Minibinder substitutions against a methylated-DNA--protein-cysteine methyltransferase

The target was methylated-DNA--protein-cysteine methyltransferase from Alphaproteobacteria.

Target sequence: MNVCITWFSLPSPVGVLTVYAINNALSALEWGRAPKCKKKPAKVLSGAYEQLEAYFTHKRRHFDLNLAPAGTQFQISVWKAIDKVPYGETRTYGYIAKKLKSSARAVGTACAYNPLPIIIPCHRILGSGGQMTGYSGGAGVETKAQLLHLEGVNLV

Starting minibinder sequence: MIFRLEKGGYRLIAFPAPVKDNPDNDFYLFLLLFKDDETKLYEPEPVTPEKLKEVVKKLFEKFAKE

Folding the sequences together gives this model.
């Protein structure tokens, strides 16, 4: 199989992030520093670096990057619906579930499996009544709150 | 989803990704071993979305025996 994997690590207000690309599409983002990738990074990674820096410095509100998240057909549909939630806004798991004719629990599970957090903005999805019921990235719910605060979301 | 195992000075990272030449919509599980400044990429293994967790668990148990 002829595939090229490259990555970079980037410090951020929510911790060090490592972003992985398979060929020229983003496939995973995790918290934690990886050893410096010795291959020339894919072009999409240069874009991800610039856009993530711009996002964290309030110069960009949405990402325009080639993404290839791996998941079931349902997970993909959830992530696409989440991607439509604008910067600085939130929706409930139930809202997403209604659009997909599913359940809030199933949507929540798909959110937990998001391979590209921040870029696919699952932090913008809350429980009923505005509850932050979980987050798989960084320091969990604290990281979710930090991302929402960065976007100007007052949880009132 | 990304999976991580850390043991001693080793860190094993696994995640699935689609490969465009896969007509069955299967994913390949990418497995990297980080040790100090060195990286080893293992041959990617085919995986279905439904079997992902099970395959990762077996691979991590295998590496944990080393």
């Amino acid at each position: 199989m002829n595939v090229c994997i490259t990555w970079f690590s980037l410090p951020s207000p929510v911790g060090v992030l490592t972003v992985y690309a398979i060929n020229n599409a983003l496939s995973a983002l995790e918290w934690g520093r990886a050893p410096k990738c010795k291959k020339k990074p894919a072009k999409v990674l240069s874009g991800a670096y610039e856009q993530l820096e711009a996002y964290f410095t309030h110069k960009r509100r949405h990402f325009d990057l080639n993404l290839a998240p791996a998941g079931t057909q349902f997970q993909i549909s959830v992530w696409k619906a989440i991607d439509k939630v604008p910067y600085g806004e939130t929706r409930t798991y139930g809202y997403i579930a209604k659009k997909l004719k599913s359940s809030a629990r199933a949507v929540g599970t798909a959110c937990a499996y998001n391979p590209l957090p921040i870029i696919i903005p699952c932090h913008r999805i809350l429980g009923s009544g505005g509850q932050m019921t979980g987050y798989s990235g960084g320091a969990g719910v604290e990281t979710k709150a930090q991302l929402l605060h960065l976007e100007g979301v007052n949880l009132v | 989803m990304i999976f991580r195992l850390e043991k001693g000075g080793y860190r094993l990272i696994a995640f699935p990704a689609p490969v465009k030449d896969n007509p069955d919509n299967d994913f390949y599980l990418f497995l990297l071993l980080f040790k100090d400044d060195e990286t080893k990429l293992y041959e990617p293994e085919p995986v279905t979305p439904e079997k992902l967790k099970e395959v990762v668990k077996k691979l991590f148990e295998k590496f944990a025996k080393e």

All structures and binding outcomes described here were predicted by computation, and none was measured.

The first candidate put F27V+L41F into the starting binder, which served as the template, the best design so far. Its predicted grip on the target loosened greatly. Binder F27, on the third strand, had rested against target loop residues A70 and G71, and L41, on the fourth strand, against target I5. Neither replacement kept a steady contact, and binder P16 and P18 came away from target A70 and A68. Valine may have been too short to reach the loop and phenylalanine too bulky beside I5, though the two effects could not be separated.

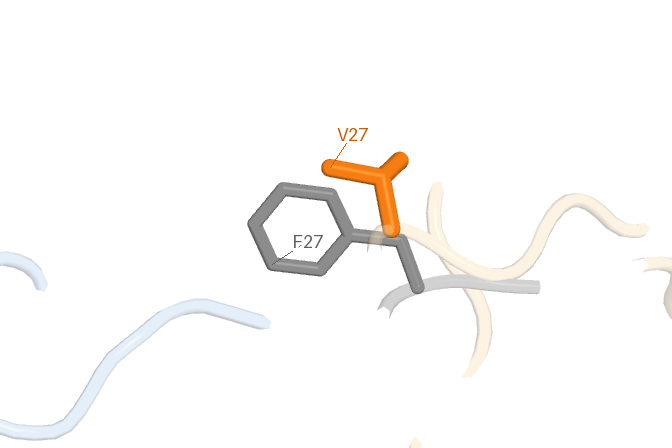
F27V, with the old binder laid onto the new pose and no target residue close enough to draw; close-ups show old side chains in gray, new ones in orange and target residues in blue. The close-ups each come from a single predicted structure, whose polar contacts are dashed; the text goes by what most predictions agree on, which may be fewer bonds.

With R11F+P44M, predicted binding came out far weaker than for the template. Binder R11, on the second strand, had hydrogen-bonded to the backbone of target R33, while loop residue P44 only grazed target V3. The variant could not be placed reliably on the target. A phenyl ring cannot donate that hydrogen bond, which offered one explanation, but losing the proline may also have loosened the binder's loop.

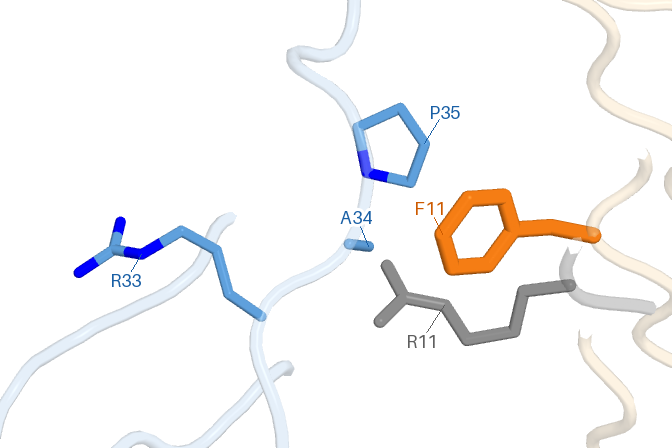
R11F beside target R33, A34 and P35.

F34M+T39M gave what was likely a better binder than the template. Binder F34, on the third strand, had lain against target W7, A34 and P35; methionine kept A34 and P35 but gave up W7. On the fourth strand, T39 had touched only target W7, whereas M39 reached P35 as well. Binder I2 and I13 picked up target A28 and E30, while a few contacts lapsed, including that of binder L32 with W7. Flexible, nonpolar methionines plausibly fitted the space between the tryptophan and proline better. This candidate became the template.

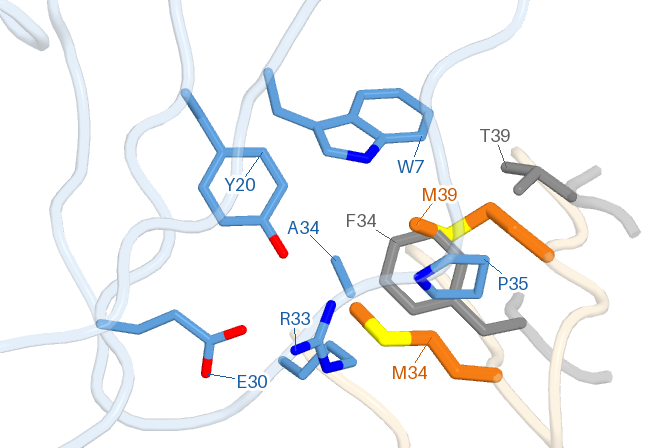
F34M+T39M among target W7, Y20, E30, R33, A34 and P35.

For the I13V+D24Y variant, the predicted affinity declined sharply. Binder I13, on the second strand, had leaned on target E30, and loop residue D24 had no lasting contact. No dependable pose emerged, so the contacts could not explain the drop. Valine removed only a methyl group, whereas tyrosine replaced a small charged residue with a large ring and might have altered the loop.

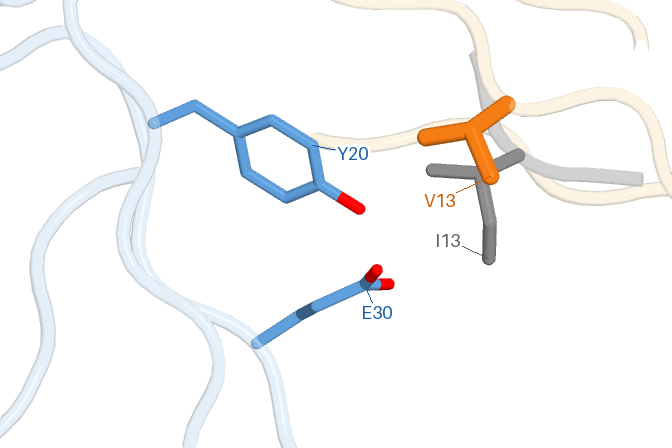
I13V next to target Y20 and E30.

The modelled grip of the Y28N+M34I+L41V variant tightened. On the binder's third strand, Y28 had lain against target M1, while asparagine merely brushed target V3. I34 kept target P35 but let go of A34, and V41 held both target I5 and W7, as leucine had in the template. Binder P18 gained target P69. Since the substituted residues added little contact themselves, the gain may have come from compact, β-branched side chains, which suit strands, letting the sheet sit better. No single substitution could be credited, and all three went into the new template.

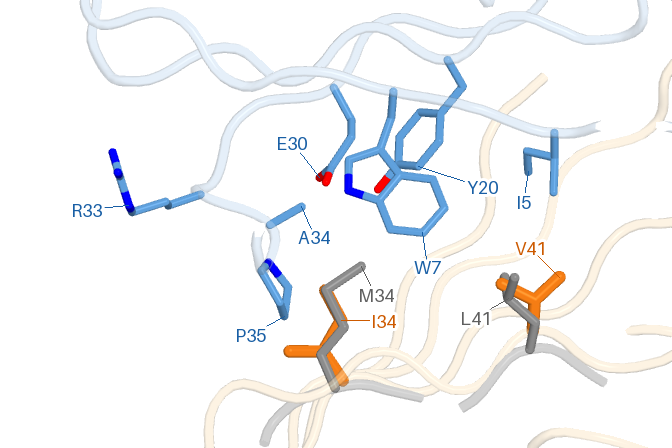
M34I+L41V with target I5, W7, Y20, E30 and the R33 to P35 stretch.

With I2F+I13V+D37G, computed binding was about equal to the template's. Binder I2, in the N-terminal loop, had nestled among target A28, L29, E30 and P115, and phenylalanine kept all but L29. V13 contacted target Y20 in place of E30, and G37 skimmed target P35 just as aspartate had. The binder's N-terminus rearranged: its M1 traded a backbone hydrogen bond with target Y113 for one with A70, and its F3 settled against Y113. Gains and losses apparently balanced, and the template stayed.

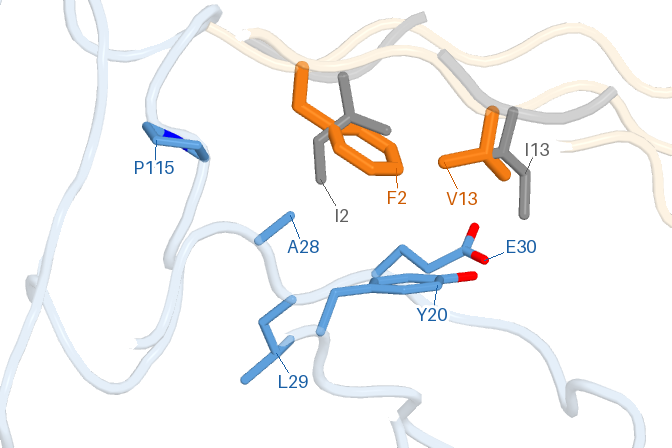
I2F+I13V near target Y20, A28, L29, E30 and P115.

R4K+F15V likely made a poorer binder than the template. On the binder's first strand, lysine preserved both the salt bridge to target E30 and the hydrogen bond to the backbone of target W31 that arginine had made. The larger change was on the second strand, where F15 had covered target Y20, I22 and A28 and valine reached only I5. Binder R11 also lost a salt bridge to E30. Leaving that hydrophobic patch uncovered seemed the likelier cost, although R4K could not be cleared.

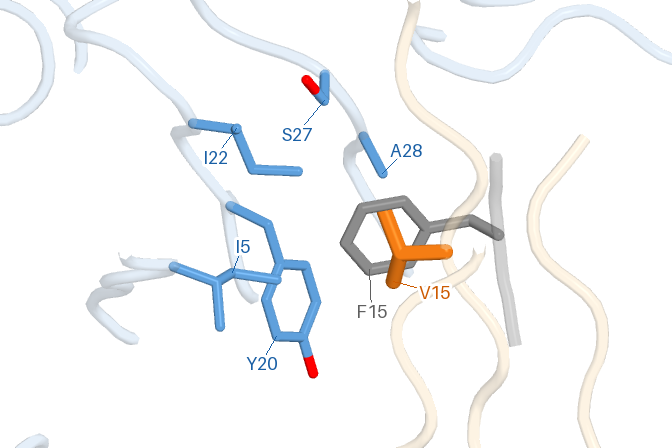
F15V facing target I5, Y20, I22, S27 and A28.

For I2M+V41L, the expected affinity fell. Methionine at binder position 2 retained target L29, E30 and P115 but lost A28, and the backbone bond of binder M1 again moved from target Y113 to A70. Leucine at 41 touched target I5 but no longer W7, and binder L32 lost I5. Together with the earlier L41F and L41V candidates, this suggested that a small side chain suited position 41, though it was never changed alone.

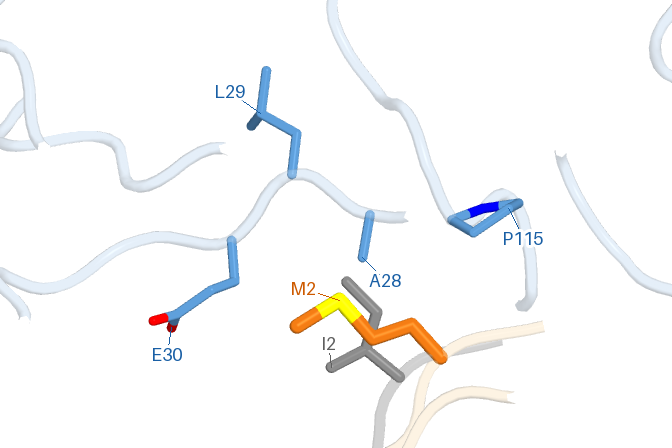
I2M beside target A28, L29, E30 and P115.

The predicted hold of I2F+F15V+D24Y on the target slackened greatly. Binder F2 again missed target L29, and V15 touched target I5 and A28 while giving up Y20 and I22. Y24, like the aspartate before it, found no stable partner. Binder K53, on the helix, lost its hydrogen bond to target Y113, and V41 lost target I5. I2F had been tolerated in another combination, so suspicion fell on the missing ring at 15 and on D24Y, now present in two large declines.

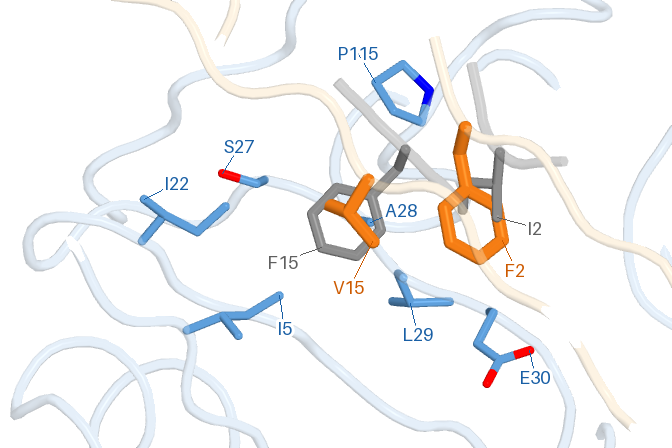
F15V+I2F with target I5, I22, S27 to E30 and P115.

With F15A+F27A+L32V, binding was predicted to be far weaker than for the template. These binder strand residues had covered much of the nonpolar surface: F15 on target Y20, I22 and A28, F27 on A70 and G71, and L32 on I5 and Y20. With all three shortened, the model found no convincing placement. Too little hydrophobic bulk probably remained to fill the interface, and the binder's own fold may have suffered too.

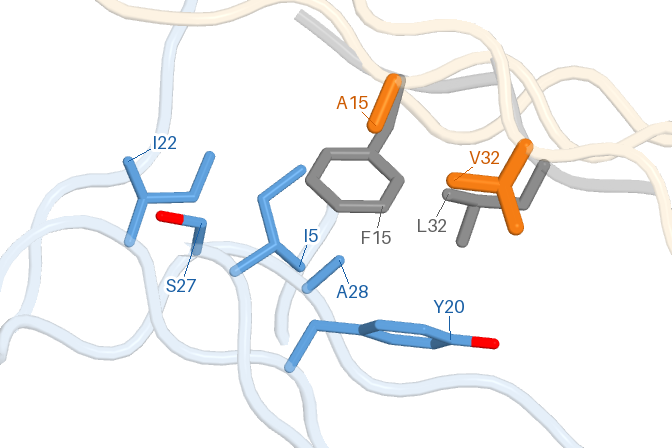
F15A+L32V opposite target I5, Y20, I22, S27 and A28.

P23Q+F27L+D37L produced what was likely a much poorer binder. Among the binder's loop residues, P23 had made no consistent contact and D37 only glanced off target P35, so F27, on target A70 and G71, was the one substantial contact changed. The pose was too uncertain to read. Leucine keeps the hydrophobicity but lacks the flat face that can lie against a glycine backbone, which may have mattered, as may either loop substitution.

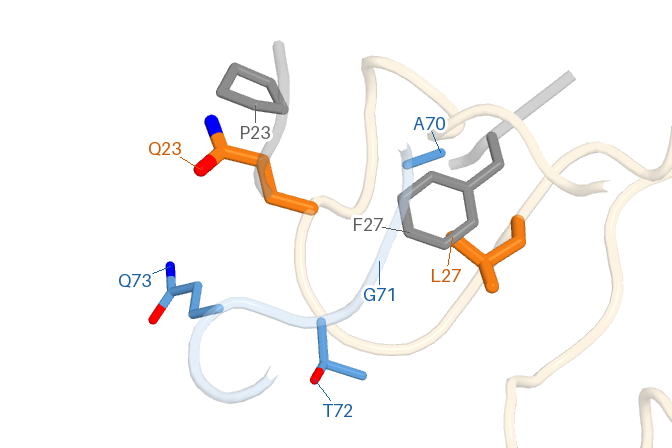
F27L+P23Q near target A70, G71, T72 and Q73.

For R4H+F15A+F30Y, the computed affinity dropped steeply. Binder R4 had bonded to target E30 and W31, F15 had covered Y20, I22 and A28, and F30, on the third strand, had sat against V3, I5 and I22. Again there was no trustworthy pose, and each substitution had a plausible cost. Histidine is shorter than arginine and mostly uncharged, alanine removes the ring, and tyrosine brings a hydroxyl toward an aliphatic patch with little to hydrogen-bond to.

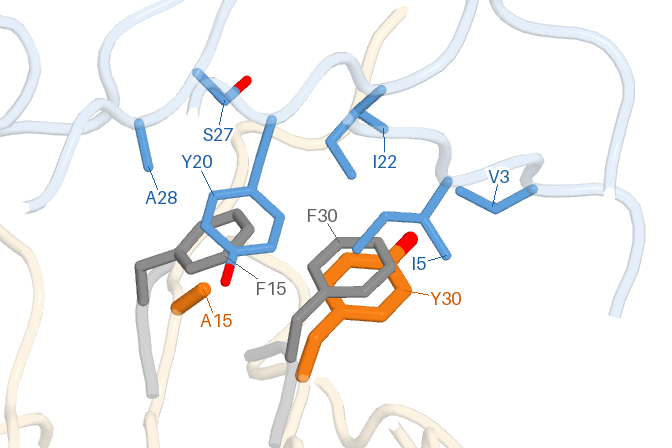
F30Y+F15A, with the variant laid onto the earlier design's pose, beside target V3, I5, Y20, I22, S27 and A28.

The modelled grip of the I13V+N22S variant neither tightened nor loosened. Binder V13 still met target E30, and loop position 22 made no steady contact as either asparagine or serine. The extra methyl of isoleucine therefore looked dispensable, which pointed further toward D24Y as the trouble in I13V+D24Y. The template was kept.

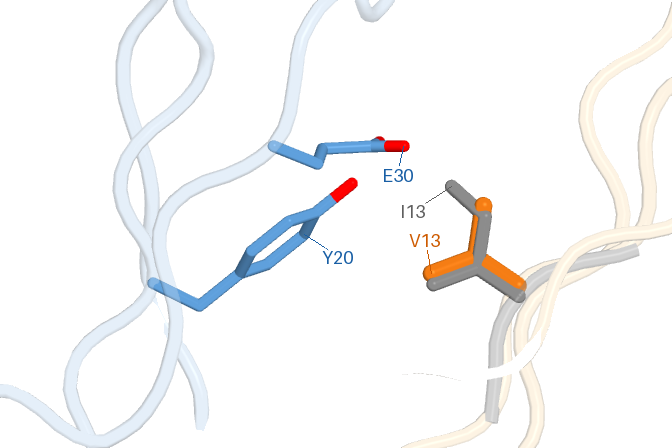
I13V alongside target Y20 and E30.

With P16L+K35H, predicted binding was weaker than for the template. Leucine at 16, on the binder's second strand, touched target A70 as proline had, and position 35 stayed out of regular contact. The differences lay elsewhere: binder I2 lost target A28 and L29, and the backbone bond to target Y113 passed from binder M1 to I2. Proline may have helped shape the strand, but the local contacts did not account for the decline.

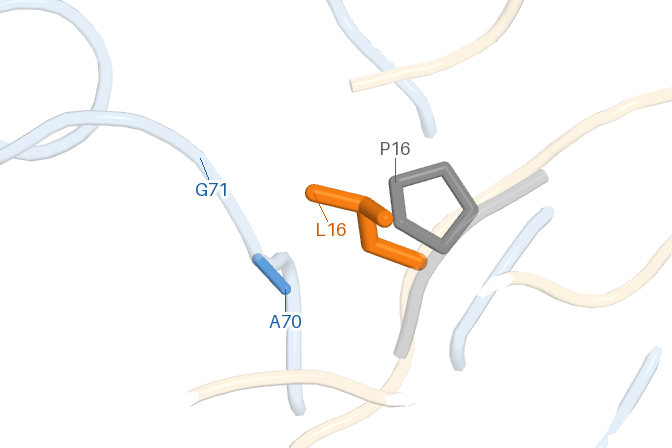
P16L against target A70 and G71.

N28Y+D37G was likely on a par with the template. Restoring tyrosine at binder position 28 gave contact with target M1 and V3, where asparagine had only brushed V3, and G37 remained at the fringe of target P35. Extra contact with the target's N-terminus apparently bought little. This suggested that the earlier gain owed more to M34I, L41V or both than to Y28N. The template did not change.

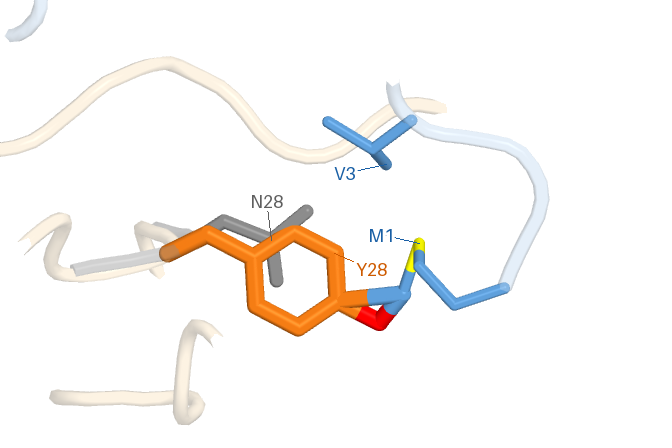
N28Y near target M1 and V3.

For I2R+F27W, the expected affinity declined greatly. Binder R2 formed a salt bridge with target E30, made a backbone bond with Y113 and touched N114 and P115, but it gave up the nonpolar contacts with A28 and L29. Binder R11 lost its own salt bridge to E30, so one ion pair was simply exchanged for another. W27 shifted from target A70 and G71 to G71 and T72, and binder P16 lost A70. The indole may have been too large for a site where smaller replacements had also accompanied steep losses.

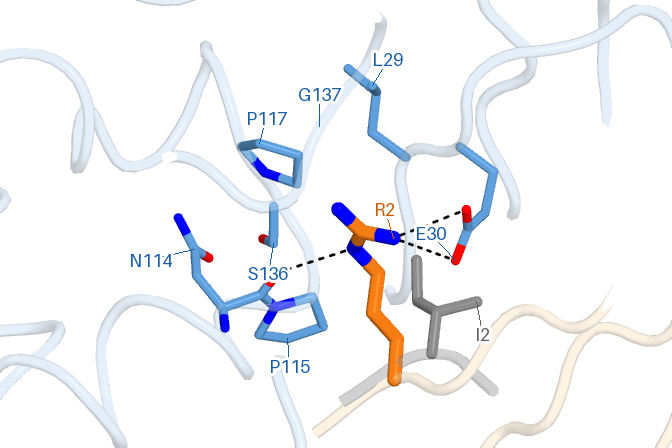
I2R among target L29, E30, N114, P115, P117, S136 and G137.

The predicted grip of E38D+E43Q loosened markedly. Binder position 38, on the fourth strand, only skirted target P35 before and after, and loop residue Q43 came lightly against target M1 and V3, where glutamate had made no steady contact. Far from both, binder I2 lost target A28, L29 and E30. That loss may have contributed, but the contacts did not show why such mild substitutions should cause it.

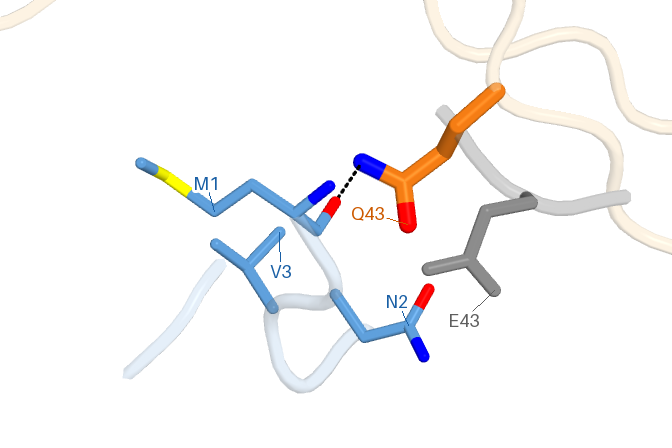
E43Q close to target M1, N2 and V3.

With F15V+D37G+E43D, computed binding came out below the template's. Binder V15 again exchanged target Y20, I22 and A28 for I5 alone, and, as with R4K+F15V, binder R11 lost its salt bridge to target E30 and I2 lost L29. G37 stayed marginal to target P35, and D43 had no stable contact. Since D37G had appeared in two neutral candidates, the repeated pattern implicated F15V.

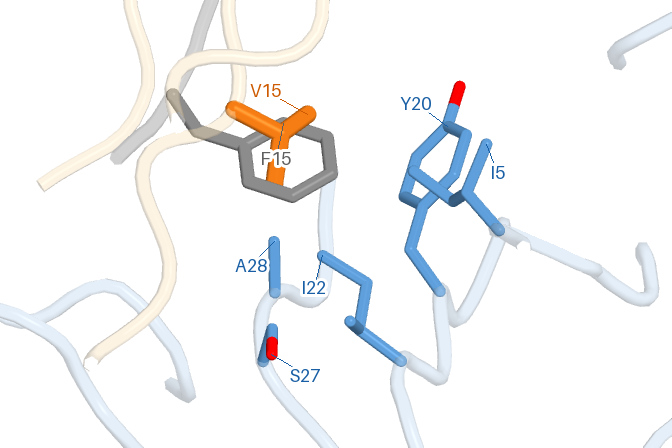
F15V opposite target I5, Y20, I22, S27 and A28.

The best design overall was the template established by Y28N+M34I+L41V. Relative to the start it carried Y28N+F34I+T39M+L41V, and it was predicted to bind far better, with a confidently modelled interface.

Final minibinder sequence: MIFRLEKGGYRLIAFPAPVKDNPDNDFNLFLLLIKDDEMKVYEPEPVTPEKLKEVVKKLFEKFAKE

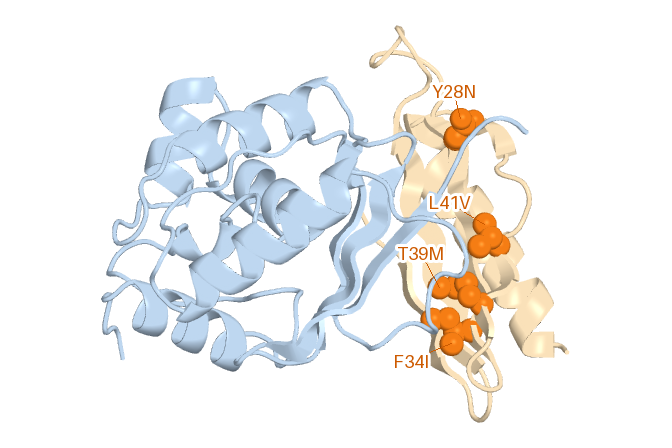
The whole final complex, with the target in pale blue, the binder in pale orange and the side chains that differ from the start as orange spheres.

The predictions favored a binder that laid a hydrophobic sheet across target V3, I5, W7, Y20, I22 and A28, with binder F15, F30 and L32 at its center and P16, P18 and F27 along the target's A68 to G71 loop. Phenylalanine was preferred at 15 and 27, where every candidate with a replacement fared worse, though always with other substitutions present. Toward target I5, W7 and P35, the favored combination was compact I34 and V41 with a long, flexible M39. Binder I2 supplied a nonpolar side chain for target A28, L29 and P115, with phenylalanine tolerated there in one combination. The polar anchors were positively charged R4 and R11, which paired with target E30 and the backbone of W31 and R33, and the binder's M1 backbone and K53, which hydrogen-bonded to target Y113.

Valine at 13, serine at 22, tyrosine at 28 and glycine at 37 appeared to make little difference. The predictions argued against shrinking the central aromatics, enlarging position 41, or trading nonpolar contact at position 2 for another charge near target E30. They also counselled care with D24Y, the binder's prolines and the E38D+E43Q pair, since even residues at the edge of the interface or outside it were not reliably free to change.